Researcher: A phenylalanine, with tyrosines nearby, marks the site on our target, a PEP-CTERM sorting domain-containing protein from an unclassified Massilia.

The target sequence is: MRSFLKTLVLATAFAGSSAFAGTLTTQLHVDNGFVAYLSTSDTETGTAFGAGNNWGAGYVNTATLQAGQDYYLHIFAYDQGGIAGMLGQLSIDDEQHVFANGSQFLMTNAIHWKGNNSGFNGVYGDLTELGGNGAAPWGWQNVSSDTQWIWAGNADLNNQAYFSTKISAVRPAADVPEPASLALLGLGLVGLGLKRRRKA

The starting 82-residue minibinder is: MRVIETVQLADDIRLEVIETNEPGVKIIRVSVDDEPDDDRDEIIIVVDADGNPQYAAGDSGGELTRAEALRRVADYIESKRR

Modeller: All structures and binding changes here are computed, and none is confirmed by measurement.

Researcher: The first trial puts methionine in place of binder Ile18, phenylalanine in place of Ile27 and serine in place of Gly58. Ile27 rests on target Tyr78; the others graze target Gln80 and Asn53, respectively. Does it bind better?

Modeller: No, the prediction is far worse, with no reliable pose. A rigid ring may crowd target Tyr78, though any of the mutations could be responsible.

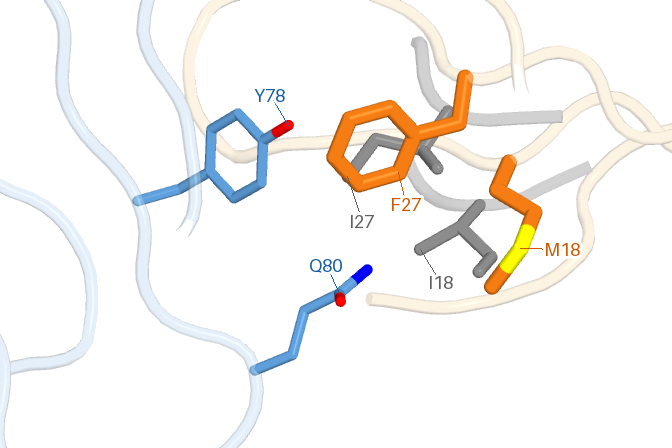
Phe27 and Met18 near target Tyr78 and Gln80, with old side chains gray, new ones orange and target residues blue. Dashes in these pictures mark polar contacts in a single prediction; the description keeps to bonds found in a majority of the models.

Researcher: Should I prioritize valine in place of Asn21, lysine in place of Glu22 and methionine in place of Glu42? The originals hydrogen-bond to the target: Asn21 to Gln160, Glu22 to Thr45 and Tyr162, Glu42 to Asn53 and Gln80.

Modeller: No, predicted binding falls sharply, and the binder finds no convincing position. Losing three hydrogen-bond acceptors together is a plausible cause.

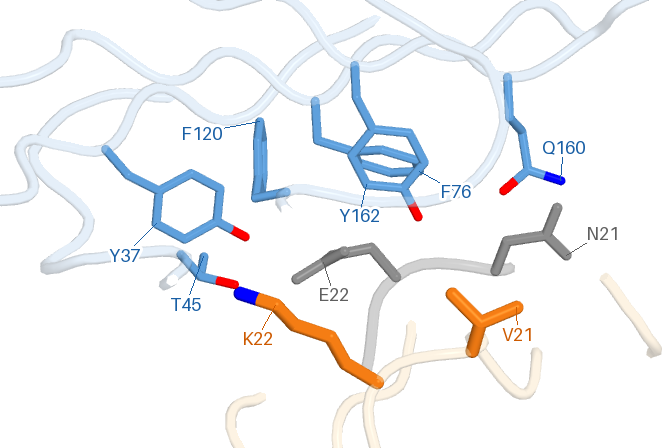
Lys22 and Val21 laid onto the earlier pose, near target Thr45, Gln160 and Tyr162.

Researcher: Take tyrosine in place of Met1, leucine in place of Asn21 and glutamate in place of Val25. Met1 touches target Tyr78 and Gln80, and Val25 touches target Val35 and Phe76. Does that improve or spoil binding?

Modeller: It is predicted to spoil it badly, leaving the pose uncertain. Burying a charge against that greasy patch could be costly.

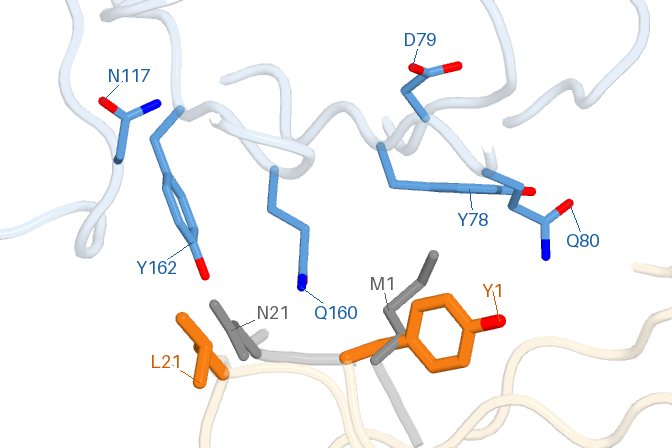
Tyr1 and Leu21 laid onto the earlier pose, near target Tyr78, Gln80 and Gln160.

Researcher: True or false: binding weakens with proline in place of Asn21, phenylalanine in place of Glu22 and alanine in place of Glu42, those same three hydrogen-bonding residues.

Modeller: True, it is modelled as far weaker, without a dependable pose. Again, none of the new side chains can hydrogen-bond, which may explain it.

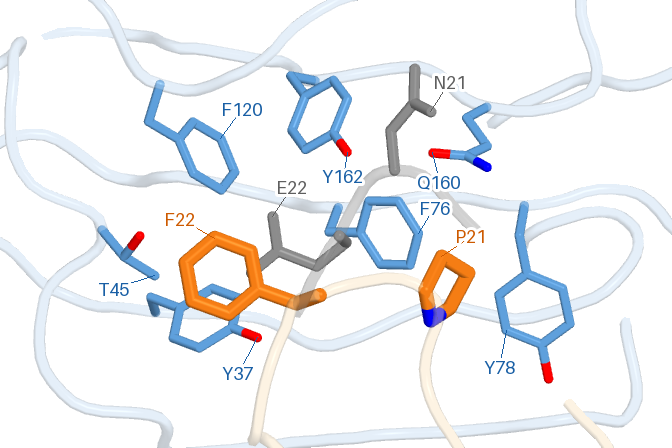
Phe22 and Pro21 near target Phe76, Gln160 and Tyr162.

Researcher: Should I worry about leucine in place of Met1, tryptophan in place of Asn21 and tryptophan in place of Val25, at the contacts with target Tyr78, Gln160 and Phe76?

Modeller: Yes, binding is predicted to worsen greatly, and no clear complex emerges. The two bulky rings may not fit.

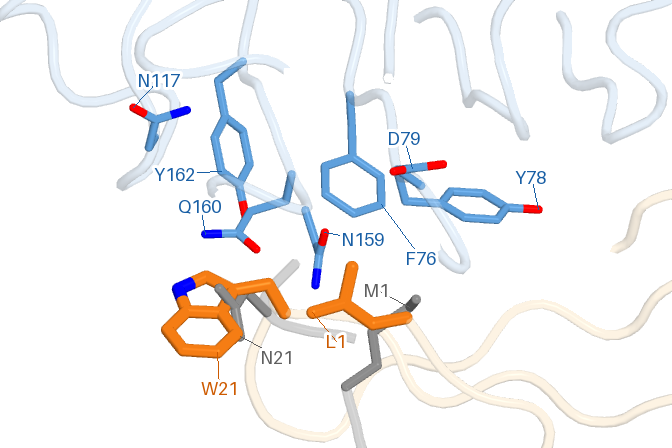
Leu1 and Trp21 near target Tyr78, Gln160 and Tyr162.

Researcher: Next is serine in place of Asn21, aspartate in place of Ile44 and tyrosine in place of Asp59. Ile44 lies against target Gly52, Asn53 and Tyr78; Asp59 hydrogen-bonds to target Asn53 and Asn54. Does the target get a stronger partner?

Modeller: No, a much weaker one by prediction, with no trustworthy pose. Aspartate may be a poor substitute for a nonpolar packing residue, though it isn't tested alone.

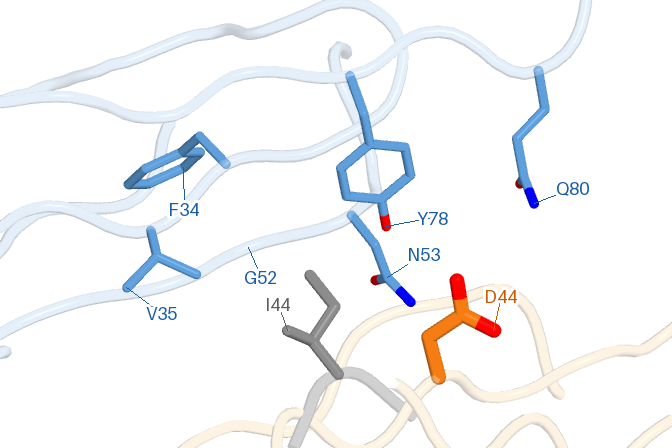
Asp44 laid onto the earlier pose, near target Gly52, Asn53 and Tyr78.

Researcher: Is binding better with leucine in place of Val25, beside target Val35 and Phe76, and isoleucine in place of Arg29, which brushes target Gln80?

Modeller: No, it is computed to be far worse, and the placement is doubtful. All three replacements for Val25 are larger, so space may be tight, but each comes with other mutations.

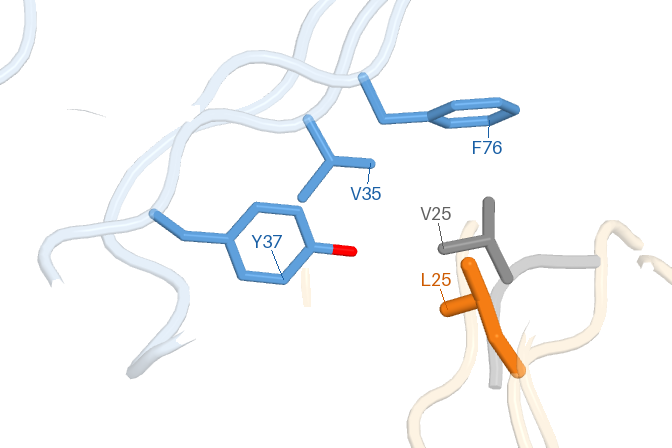
Leu25 laid onto the earlier pose, near target Val35, Tyr37 and Phe76.

Researcher: Should I prioritize proline in place of Gln8, histidine in place of Asn21 and phenylalanine in place of Ala56? Only Asn21 has steady contact, with target Gln160.

Modeller: Yes, predicted binding rises greatly, making this the best design so far. The pose shifts. Phe56 covers target Ala48 through Ala51, His21 lies against target Gln160 and Tyr162, and Pro8 makes no lasting contact. Binder Val46 reaches target Tyr37, and binder Gln54 bonds to the backbone of target Ala48, while hydrogen bonds to target Thr45 and Gln80 disappear. Small glycine and alanine residues probably leave room for a flat ring, but the credit can't be divided.

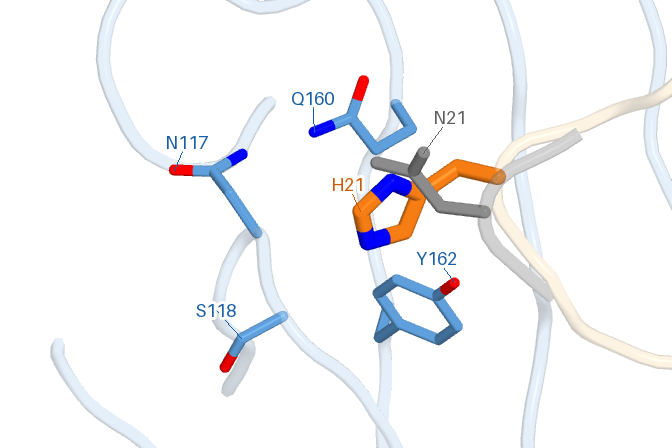
His21 near target Ser118, Gln160 and Tyr162.

Researcher: Building on that, does isoleucine in place of Ala57, with phenylalanine in place of binder Tyr76, improve or spoil binding? Neither original now touches the target steadily.

Modeller: It is predicted to improve it, so both mutations join the best design so far. Neither new residue makes steady contact. The backbone of binder Asp59 gains a hydrogen bond to target Asn53, and Phe56 loses target Phe49. The effect may be indirect; the contacts don't settle it.

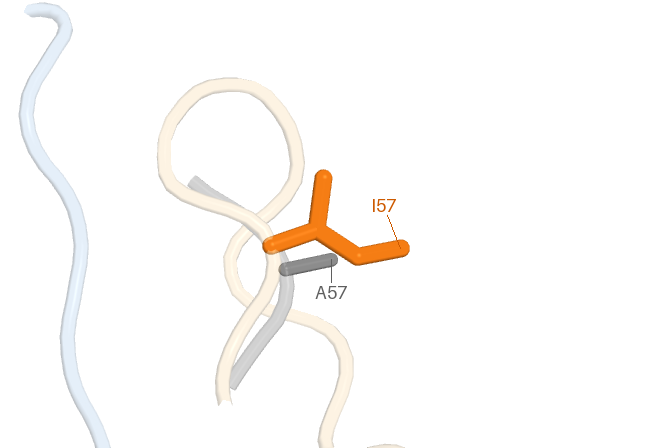
Isoleucine in place of Ala57, with no target residue close enough to draw.

Researcher: True or false: binding weakens with glutamate in place of Asp39, lysine in place of Val46 and leucine in place of Gly58. Val46 touches target Val35, Tyr37 and Ala48; the other two backbones hydrogen-bond to target Asn53.

Modeller: True, the predicted loss is large, and no credible pose remains. Lysine may bury a charge, and leucine may distort a loop that relies on glycine's flexibility.

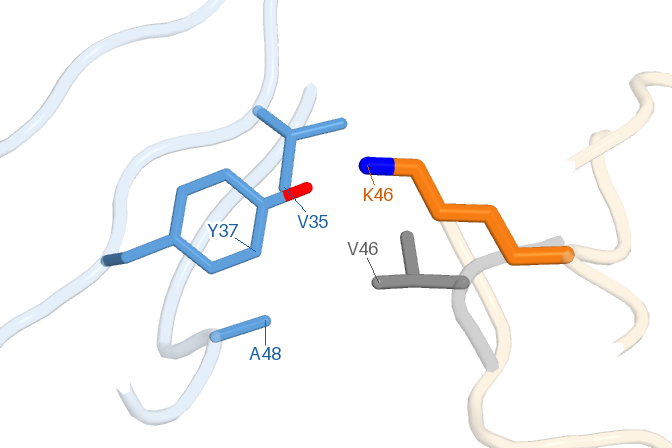
Lys46 laid onto the earlier pose, near target Val35, Tyr37 and Ala48.

Researcher: Should I worry about aspartate in place of His21 and glutamate in place of Ala67? His21 now touches target Ser118, Gln160 and Tyr162, hydrogen-bonding to the last; Ala67 has no steady contact.

Modeller: Yes, binding is predicted to worsen. Asp21 keeps only target Gln160, Glu67 makes no lasting contact, and two backbone bonds to target Asn53 go. The shorter aspartate probably can't span what the ring does.

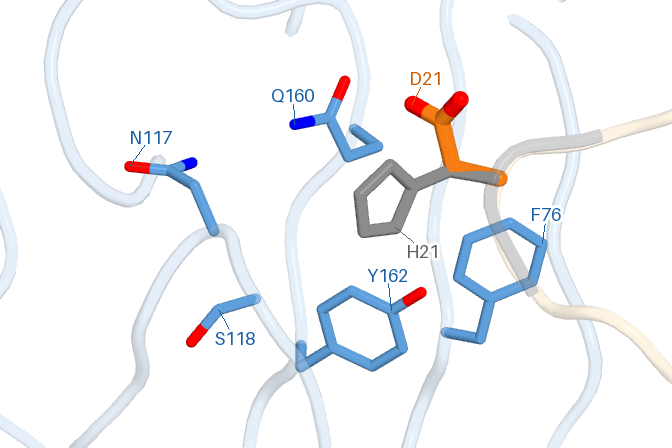
Asp21 near target Ser118, Gln160 and Tyr162.

Researcher: Does the target get a stronger partner with methionine in place of Ile44, now against target Ala51 and Gly52, and leucine in place of Gly61, which skims target Ala51 and Tyr59?

Modeller: No, a far weaker one is expected. Met44 trades target Gly52 for Tyr78, and Leu61 has no steady contact. Hydrogen bonds from binder Gln54, Gly58 and Asp59 are lost, suggesting that either mutation may unseat that stretch.

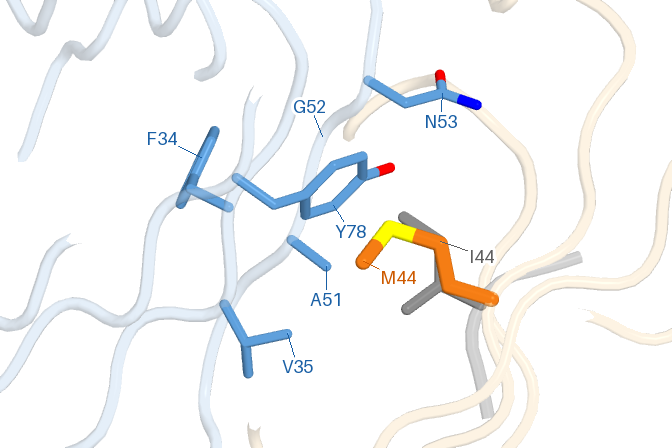
Met44 near target Ala51, Gly52 and Tyr78.

Researcher: Is binding better with serine in place of Glu42, which bonds to target Asn53, and leucine in place of Phe56, which covers target Gly50 and Ala51?

Modeller: No, the prediction is much worse. The pose shifts, and although Ser42 still bonds to target Asn53, Leu56 makes no steady contact. Binder Ile44, Val46 and Gln54 lose contacts too. That points to the missing ring, without isolating it.

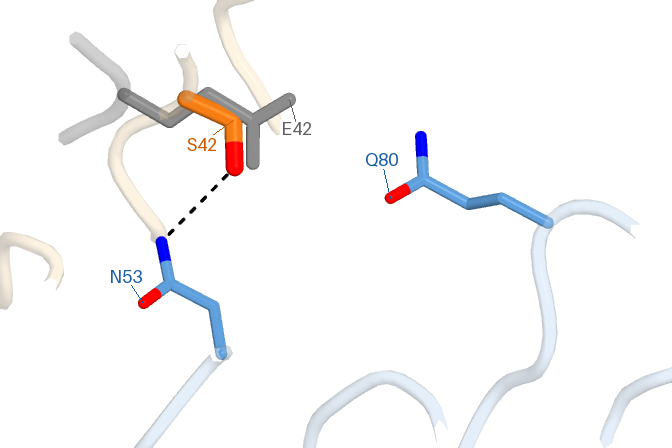
Ser42 near target Asn53 and Gln80.

Researcher: Should I prioritize lysine in place of Glu22 and glutamate in place of Ser60? Glu22 touches target Phe76 and bonds to target Tyr162; Ser60 grazes target Tyr59.

Modeller: No, predicted binding drops steeply, with no settled pose. Lysine cannot accept a hydrogen bond from the tyrosine, which may matter.

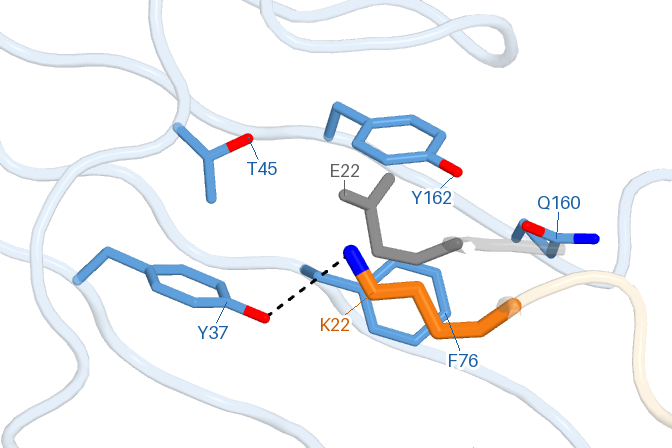
Lys22 near target Phe76 and Tyr162.

Researcher: Does glycine in place of that same Glu22, with isoleucine in place of Val46, beside target Val35, Tyr37 and Ala48, improve or spoil binding?

Modeller: It is predicted to spoil it severely, and the pose is unresolved. Every replacement for Glu22 removes the acceptor, a plausible common cause, though isoleucine might also crowd its neighbours.

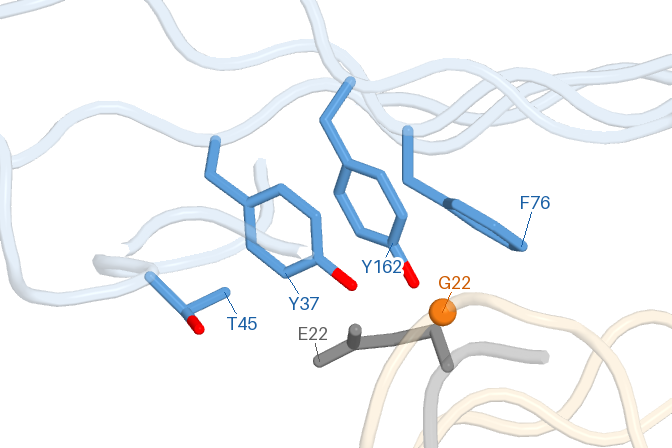
Gly22 laid onto the earlier pose, near target Phe76 and Tyr162.

Researcher: True or false: binding weakens with valine in place of Glu42, bonded to target Asn53, and tyrosine in place of Asp59, bonded to target Asn53, Asn54 and Tyr59.

Modeller: True, it is modelled as much weaker, with no reliable complex. The target's asparagine loop probably suits carboxylates better than these replacements.

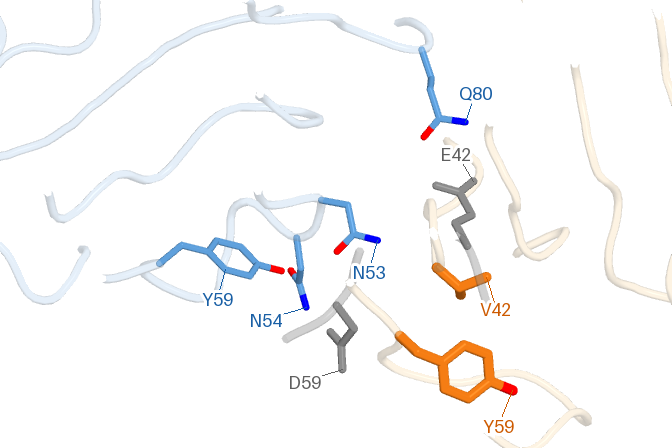
Tyr59 and Val42 near target Asn53, Asn54 and Tyr59.

Researcher: Which design comes out best overall?

Modeller: The one carrying binder Pro8, His21, Phe56, Ile57 and Phe76. It is predicted to bind far better than the start, with a confidently modelled interface.

Its sequence is: MRVIETVPLADDIRLEVIETHEPGVKIIRVSVDDEPDDDRDEIIIVVDADGNPQYFIGDSGGELTRAEALRRVADFIESKRR

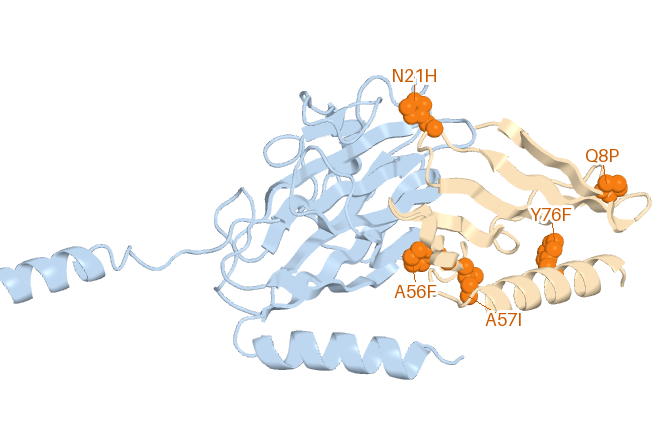
The final complex, target pale blue and binder pale orange, with side chains that differ from the start as orange spheres.

Researcher: What does this target want from a binder?

Modeller: The predictions favor an aromatic ring at binder position 56, over target Gly50 and Ala51, and histidine at 21 with glutamate at 22, both bonding to target Tyr162. They favor compact nonpolar residues along the target's strands: binder Val25, Ile27, Ile44 and Val46. At the target's Asn53 loop, they favor keeping binder Asp39, Glu42, Gly58 and Asp59 for their backbone and side-chain hydrogen bonds. They disfavor charge or extra bulk at the nonpolar positions, and stripping acceptors from the polar ones. Because the mutations all come in groups, each single-position preference remains an inference.